The binding site on this catalase from Paenibacillaceae is a helical surface on which aromatic rings and histidines are interspersed with small, aliphatic and charged residues. A binder has to fit this uneven relief, covering nonpolar surface while leaving polar groups either paired or in water.

Target sequence, possibly a single domain of the protein: MYNTVFYRDMYTYNDPNQLAGQNFVKAEHFERMKMANANNPVLFFQFAEKEYYHKALAHHYQGIAHAAEK

Starting minibinder, 83 residues: MNIEKFLKEKIKEYKEVKKEAKKWLPKKVAEFFINAIVDMIIIIAIRAGYDPEGVPLERLEILEDIIKTAREAIEKAKEEAAQ

All structures and binding outcomes here are computed predictions, not experimental measurements. Each mutant is made from, and compared with, the incumbent, meaning the best design so far. Edits are always in the binder.

## Mutant 1: Ile62Lys

Ile62, in binder helix 3, rests against target Tyr53. Relative to the incumbent, Ile62Lys is predicted to strongly disfavor complex formation. The mutant has no reliable placement on the target, plausibly because a charged amine is a poor substitute for a branched hydrocarbon beside the ring.

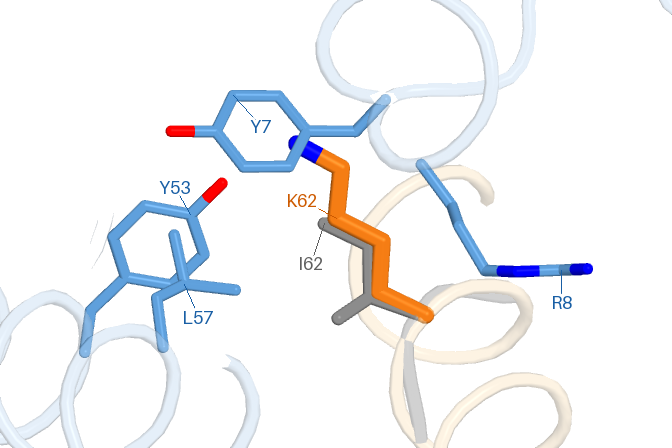
Ile62Lys laid onto the earlier pose near target Tyr7, Arg8, Tyr53 and Leu57, with the old side chain gray, the new one orange and target residues blue. In every panel, a dashed line is a polar contact in that particular model; only those that persist from model to model count as bonds in the text.

## Mutant 2: Ile66Arg

One turn along helix 3, Ile66 contacts target His60. Ile66Arg appears to impair predicted binding severely. No dependable complex emerges, which suggests that this position cannot accommodate a long, charged side chain.

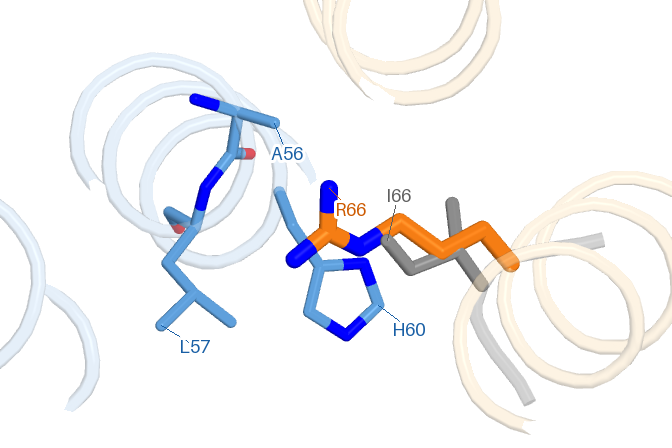
Ile66Arg with target Ala56, Leu57 and His60.

## Mutant 3: Asp39Gln+Arg59Met

Asp39 in helix 2 touches target Ala56, while Arg59 in helix 3 forms a salt bridge with target Glu49 and leans on Tyr53. The Asp39Gln+Arg59Met variant is expected to bind worse. Gln39 contacts target Lys55 and Ala56 and hydrogen-bonds to the Ala56 backbone, and Met59 touches Glu49 without pairing its charge. The lost salt bridge may outweigh the new hydrogen bond, although the two edits are not separated here.

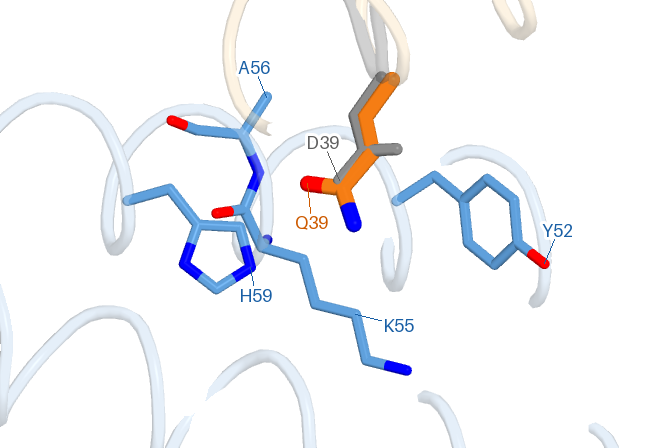
Asp39Gln with target Tyr52, Lys55, Ala56 and His59.

## Mutant 4: Arg59Leu

Arg59, the partner of target Glu49 and Tyr53, now changes alone. Arg59Leu seems to greatly disfavor formation of the modelled complex, and the binder's position becomes uncertain. Neither leucine nor methionine can pair with a carboxylate, so both results point to a need for arginine's charge.

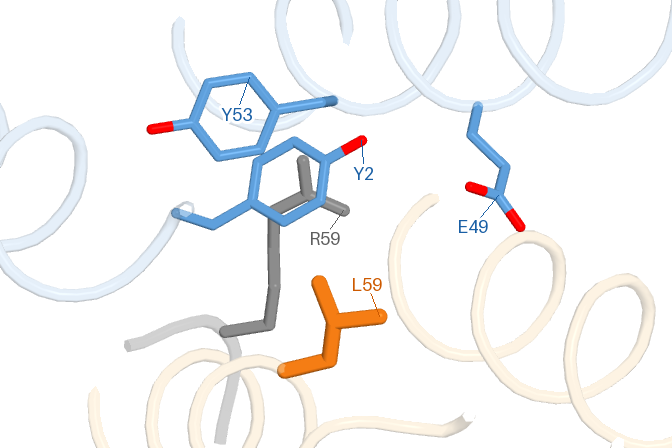
Arg59Leu with target Tyr2, Glu49 and Tyr53.

## Mutant 5: Phe32Ser+Ile42Ala

In helix 2, Phe32 lies across target Gln62, Gly63 and His66, whereas Ile42 has no persistent target contact. Phe32Ser+Ile42Ala appears to improve predicted binding greatly, and this mutant becomes the incumbent. Ser32 touches and hydrogen-bonds to target Gln62, Ala42 makes no steady contact, and binder Lys28 now reaches target His66. A small polar residue may suit this patch better than a bulky ring, but neither edit can be credited alone.

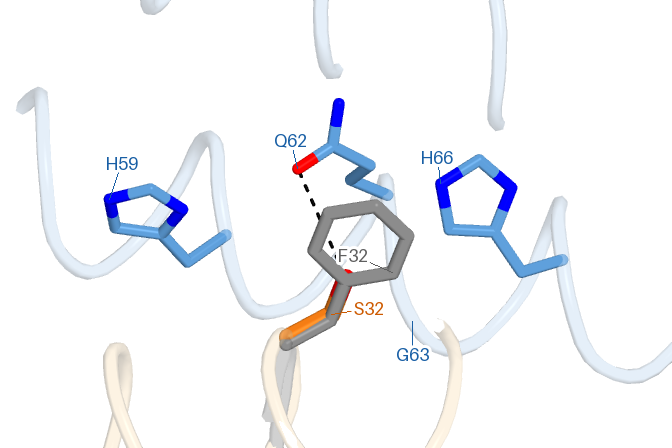
Phe32Ser with target His59, Gln62, Gly63 and His66.

## Mutant 6: Val29Ala

Val29, early in helix 2, sits against target His66 and Ala67. The Val29Ala variant is predicted to bind better, and the edit is carried forward. Ala29 keeps the same partners, so the contacts do not explain the gain. Alanine's smaller size or greater helix propensity could contribute.

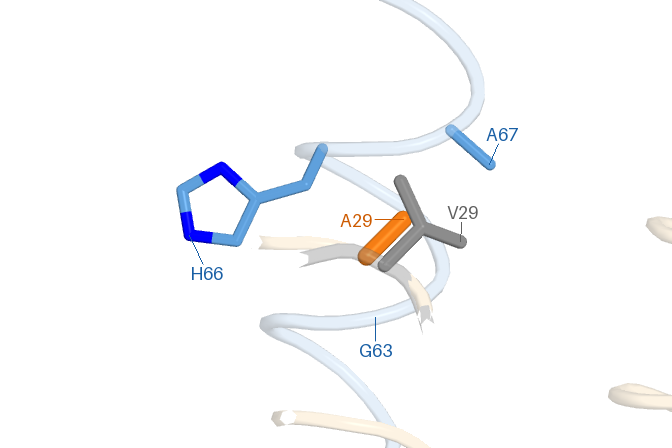
Val29Ala with target Gly63, His66 and Ala67.

## Mutant 7: Ala36Asn

Ala36, midway along helix 2, lies against target His59 and His60. Relative to the incumbent, Ala36Asn is computed to strongly disfavor complex formation. No bound arrangement is well defined, perhaps because the amide cannot fit where a methyl group does.

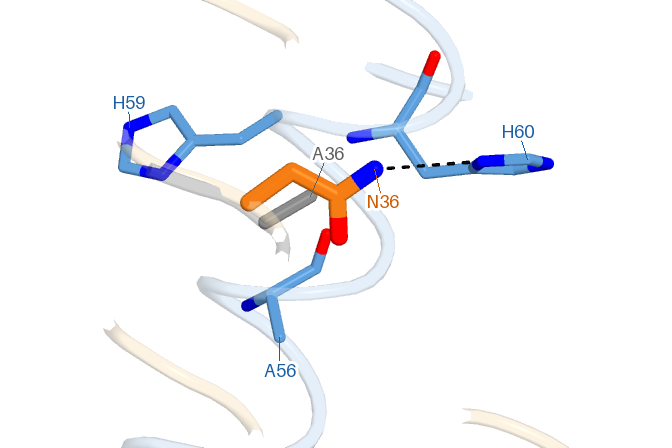
Ala36Asn with target Ala56, His59 and His60.

## Mutant 8: Phe33Leu

Phe33 in helix 2 covers target Gly63 and Ile64. Phe33Leu appears to impair modelled binding. Leu33 retains Gly63 but loses Ile64, and binder Ile43 loses contact with target Glu49. Leucine probably lacks the reach and flat face needed to span the surface left open by glycine.

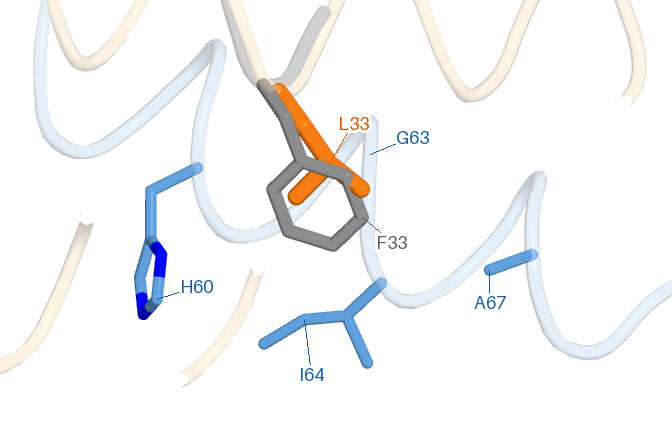
Phe33Leu with target His60, Gly63, Ile64 and Ala67.

## Mutant 9: Ala48Tyr

Binder Ala48, late in helix 2, has no lasting contact with the target. The Ala48Tyr variant is expected to bind about equally and is not retained. Tyrosine finds no steady partner either, consistent with a position outside the interface.

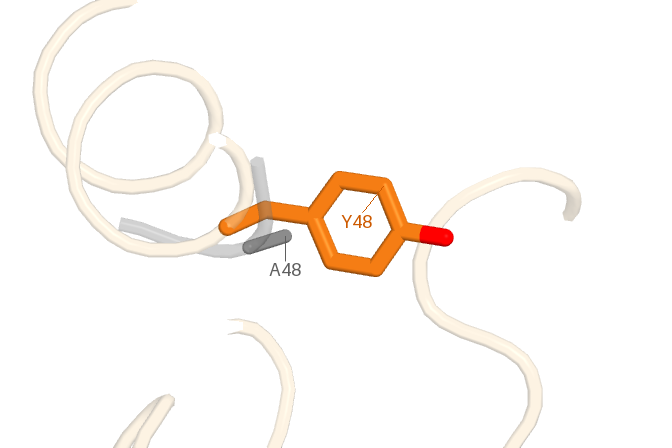
Ala48Tyr, with no target residue near enough to be drawn.

## Mutant 10: Pro26Asp

Pro26, in the loop before helix 2, touches target Lys70. Pro26Asp seems to leave predicted complex formation essentially unaffected, and proline stays. Asp26 only grazes target His66 and forms no salt bridge with Lys70, suggesting that this peripheral position contributes little.

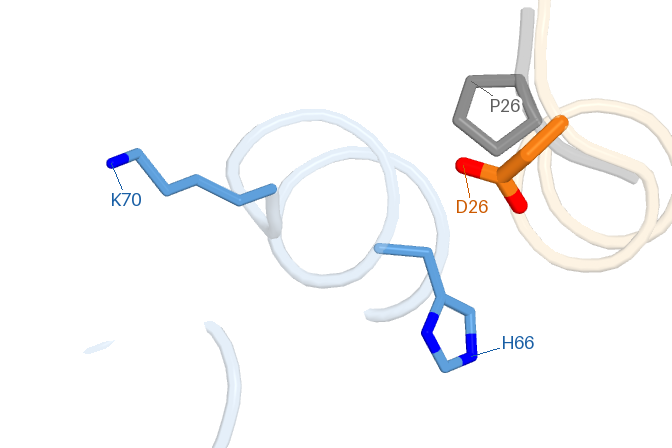
Pro26Asp with target His66 and Lys70.

## Mutant 11: Ala36Leu

Ala36, which contacts target His59 and His60, is here replaced by leucine. Ala36Leu appears to impair computed binding severely, leaving no trustworthy placement. Since polar asparagine and nonpolar leucine fare alike, size is the likely constraint.

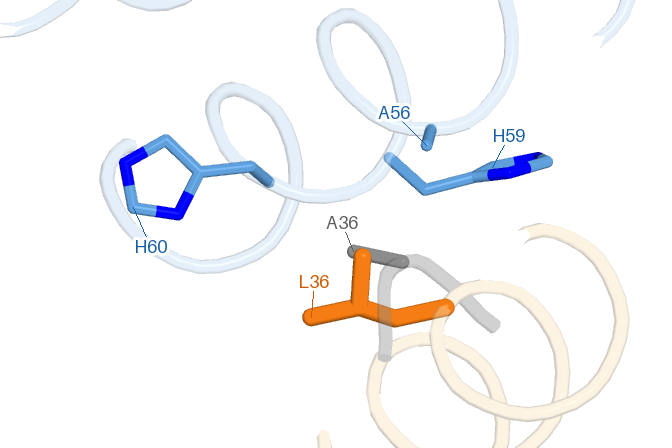
Ala36Leu with target Ala56, His59 and His60.

## Mutant 12: Met40Leu

Met40 in helix 2 meets target Tyr53 and Ala56. The Met40Leu variant is predicted to bind about equally, and methionine remains. Leu40 keeps Tyr53 and gives up Ala56, so nonpolar contact with the ring may be sufficient.

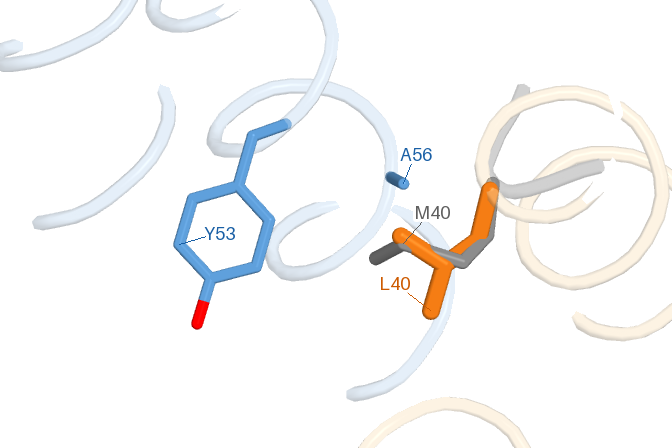
Met40Leu with target Tyr53 and Ala56.

## Mutant 13: Phe33His

Phe33, over target Gly63 and Ile64, is exchanged for another aromatic residue. Relative to the incumbent, Phe33His is predicted to disfavor complex formation. His33 touches Gly63 and hydrogen-bonds to its backbone but misses Ile64, and binder Ala29 loses target Ala67. As with leucine, the likely deficit is nonpolar coverage, which the hydrogen bond does not seem to replace.

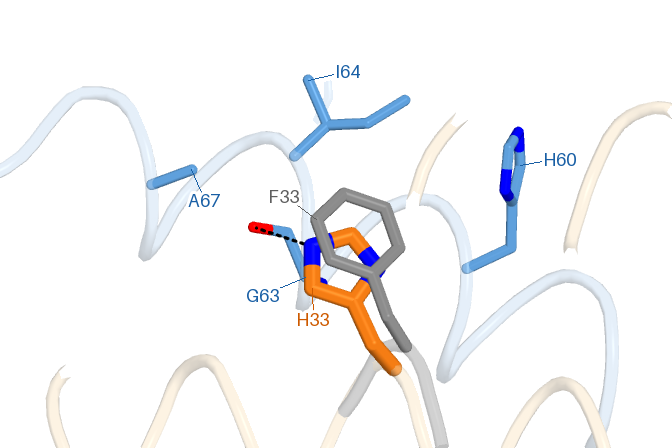
Phe33His with target His60, Gly63, Ile64 and Ala67.

## Mutant 14: Asp39Phe

In the incumbent, Asp39 touches target Ala56 and hydrogen-bonds to His59. Asp39Phe appears to have little effect on predicted binding and is not adopted. Phe39 spreads over target Tyr52, Lys55, Ala56 and His59, but the hydrogen bond disappears, and target Glu49 loses its packing with binder Arg47 and its salt bridge with binder Arg59. The gains and losses may cancel.

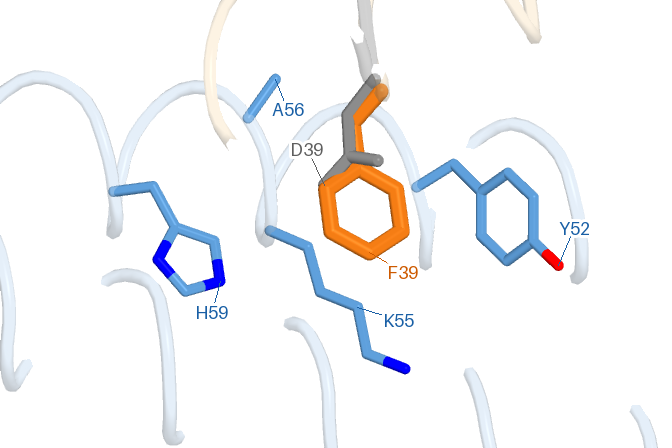
Asp39Phe with target Tyr52, Lys55, Ala56 and His59.

## Mutant 15: Ile43Lys+Glu58Asn

Ile43 in helix 2 contacts target Glu49, Tyr52 and Tyr53, and Glu58 in helix 3 touches target Thr4. The Ile43Lys+Glu58Asn variant is expected to bind far worse. The binder shifts, and neither new residue holds a steady contact. A long, charged side chain may be unwelcome beside the tyrosines, although Glu58Asn could also be responsible.

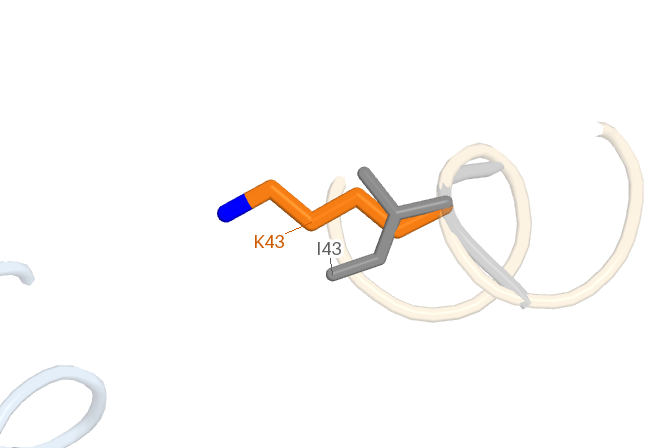
Ile43Lys with the old binder laid onto the new pose and no target residue near enough to be drawn.

## Mutant 16: Ile43Ala

Ile43, against target Glu49, Tyr52 and Tyr53, is now shortened to alanine. Ile43Ala seems to favor formation of the modelled complex, and the edit is kept. Ala43 still touches both tyrosines, while binder Asp39, Ala42 and Ile46 gain contacts with target Lys55, Tyr52 and Ala48, respectively. Removing bulk probably lets helix 2 settle closer.

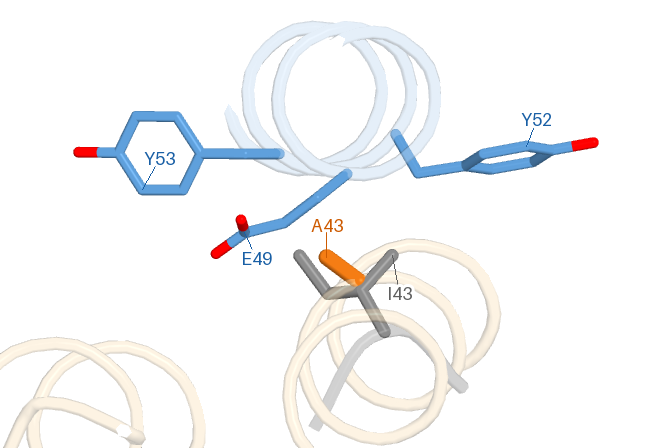
Ile43Ala with target Glu49, Tyr52 and Tyr53.

## The resulting design and its interface

The best design overall carries Val29Ala+Phe32Ser+Ile42Ala+Ile43Ala. It is predicted to bind far better than the start, and its interface is modelled with confidence.

Final sequence: MNIEKFLKEKIKEYKEVKKEAKKWLPKKAAESFINAIVDMIAAIAIRAGYDPEGVPLERLEILEDIIKTAREAIEKAKEEAAQ

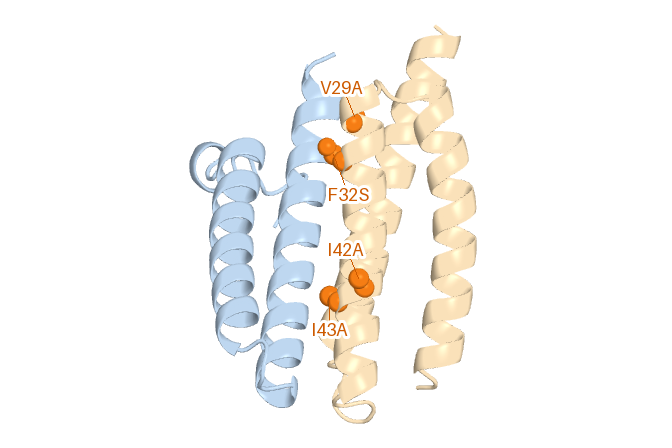
The final complex, with the target pale blue, the binder pale orange and side chains that differ from the start as orange spheres.

The predictions favor a binder whose helix 2 lies close along the target, with alanine at position 29 against target His66 and Ala67, at 36 against His59 and His60, and at 43 against Tyr52 and Tyr53. Binder Ser32 and Ala42 fit this preference for small residues, though they are supported only as a pair. Position 33 differs, favoring a large nonpolar ring over target Gly63 and Ile64.

On helix 3, the predictions favor nonpolar Ile62 and Ile66 against target Tyr53 and His60, and Arg59 paired with target Glu49. Binder Arg47 and Tyr50 also engage Glu49, and binder Glu80 pairs with target Lys70, but no mutant tests these residues. Binder positions 26, 39, 40 and 48 each tolerate a substitution without clear gain. The changes to avoid, by these predictions, are a larger residue at 36, a smaller or more polar one at 33, loss of the charge at 59, and positive charge at 62, 66 or, less certainly, 43.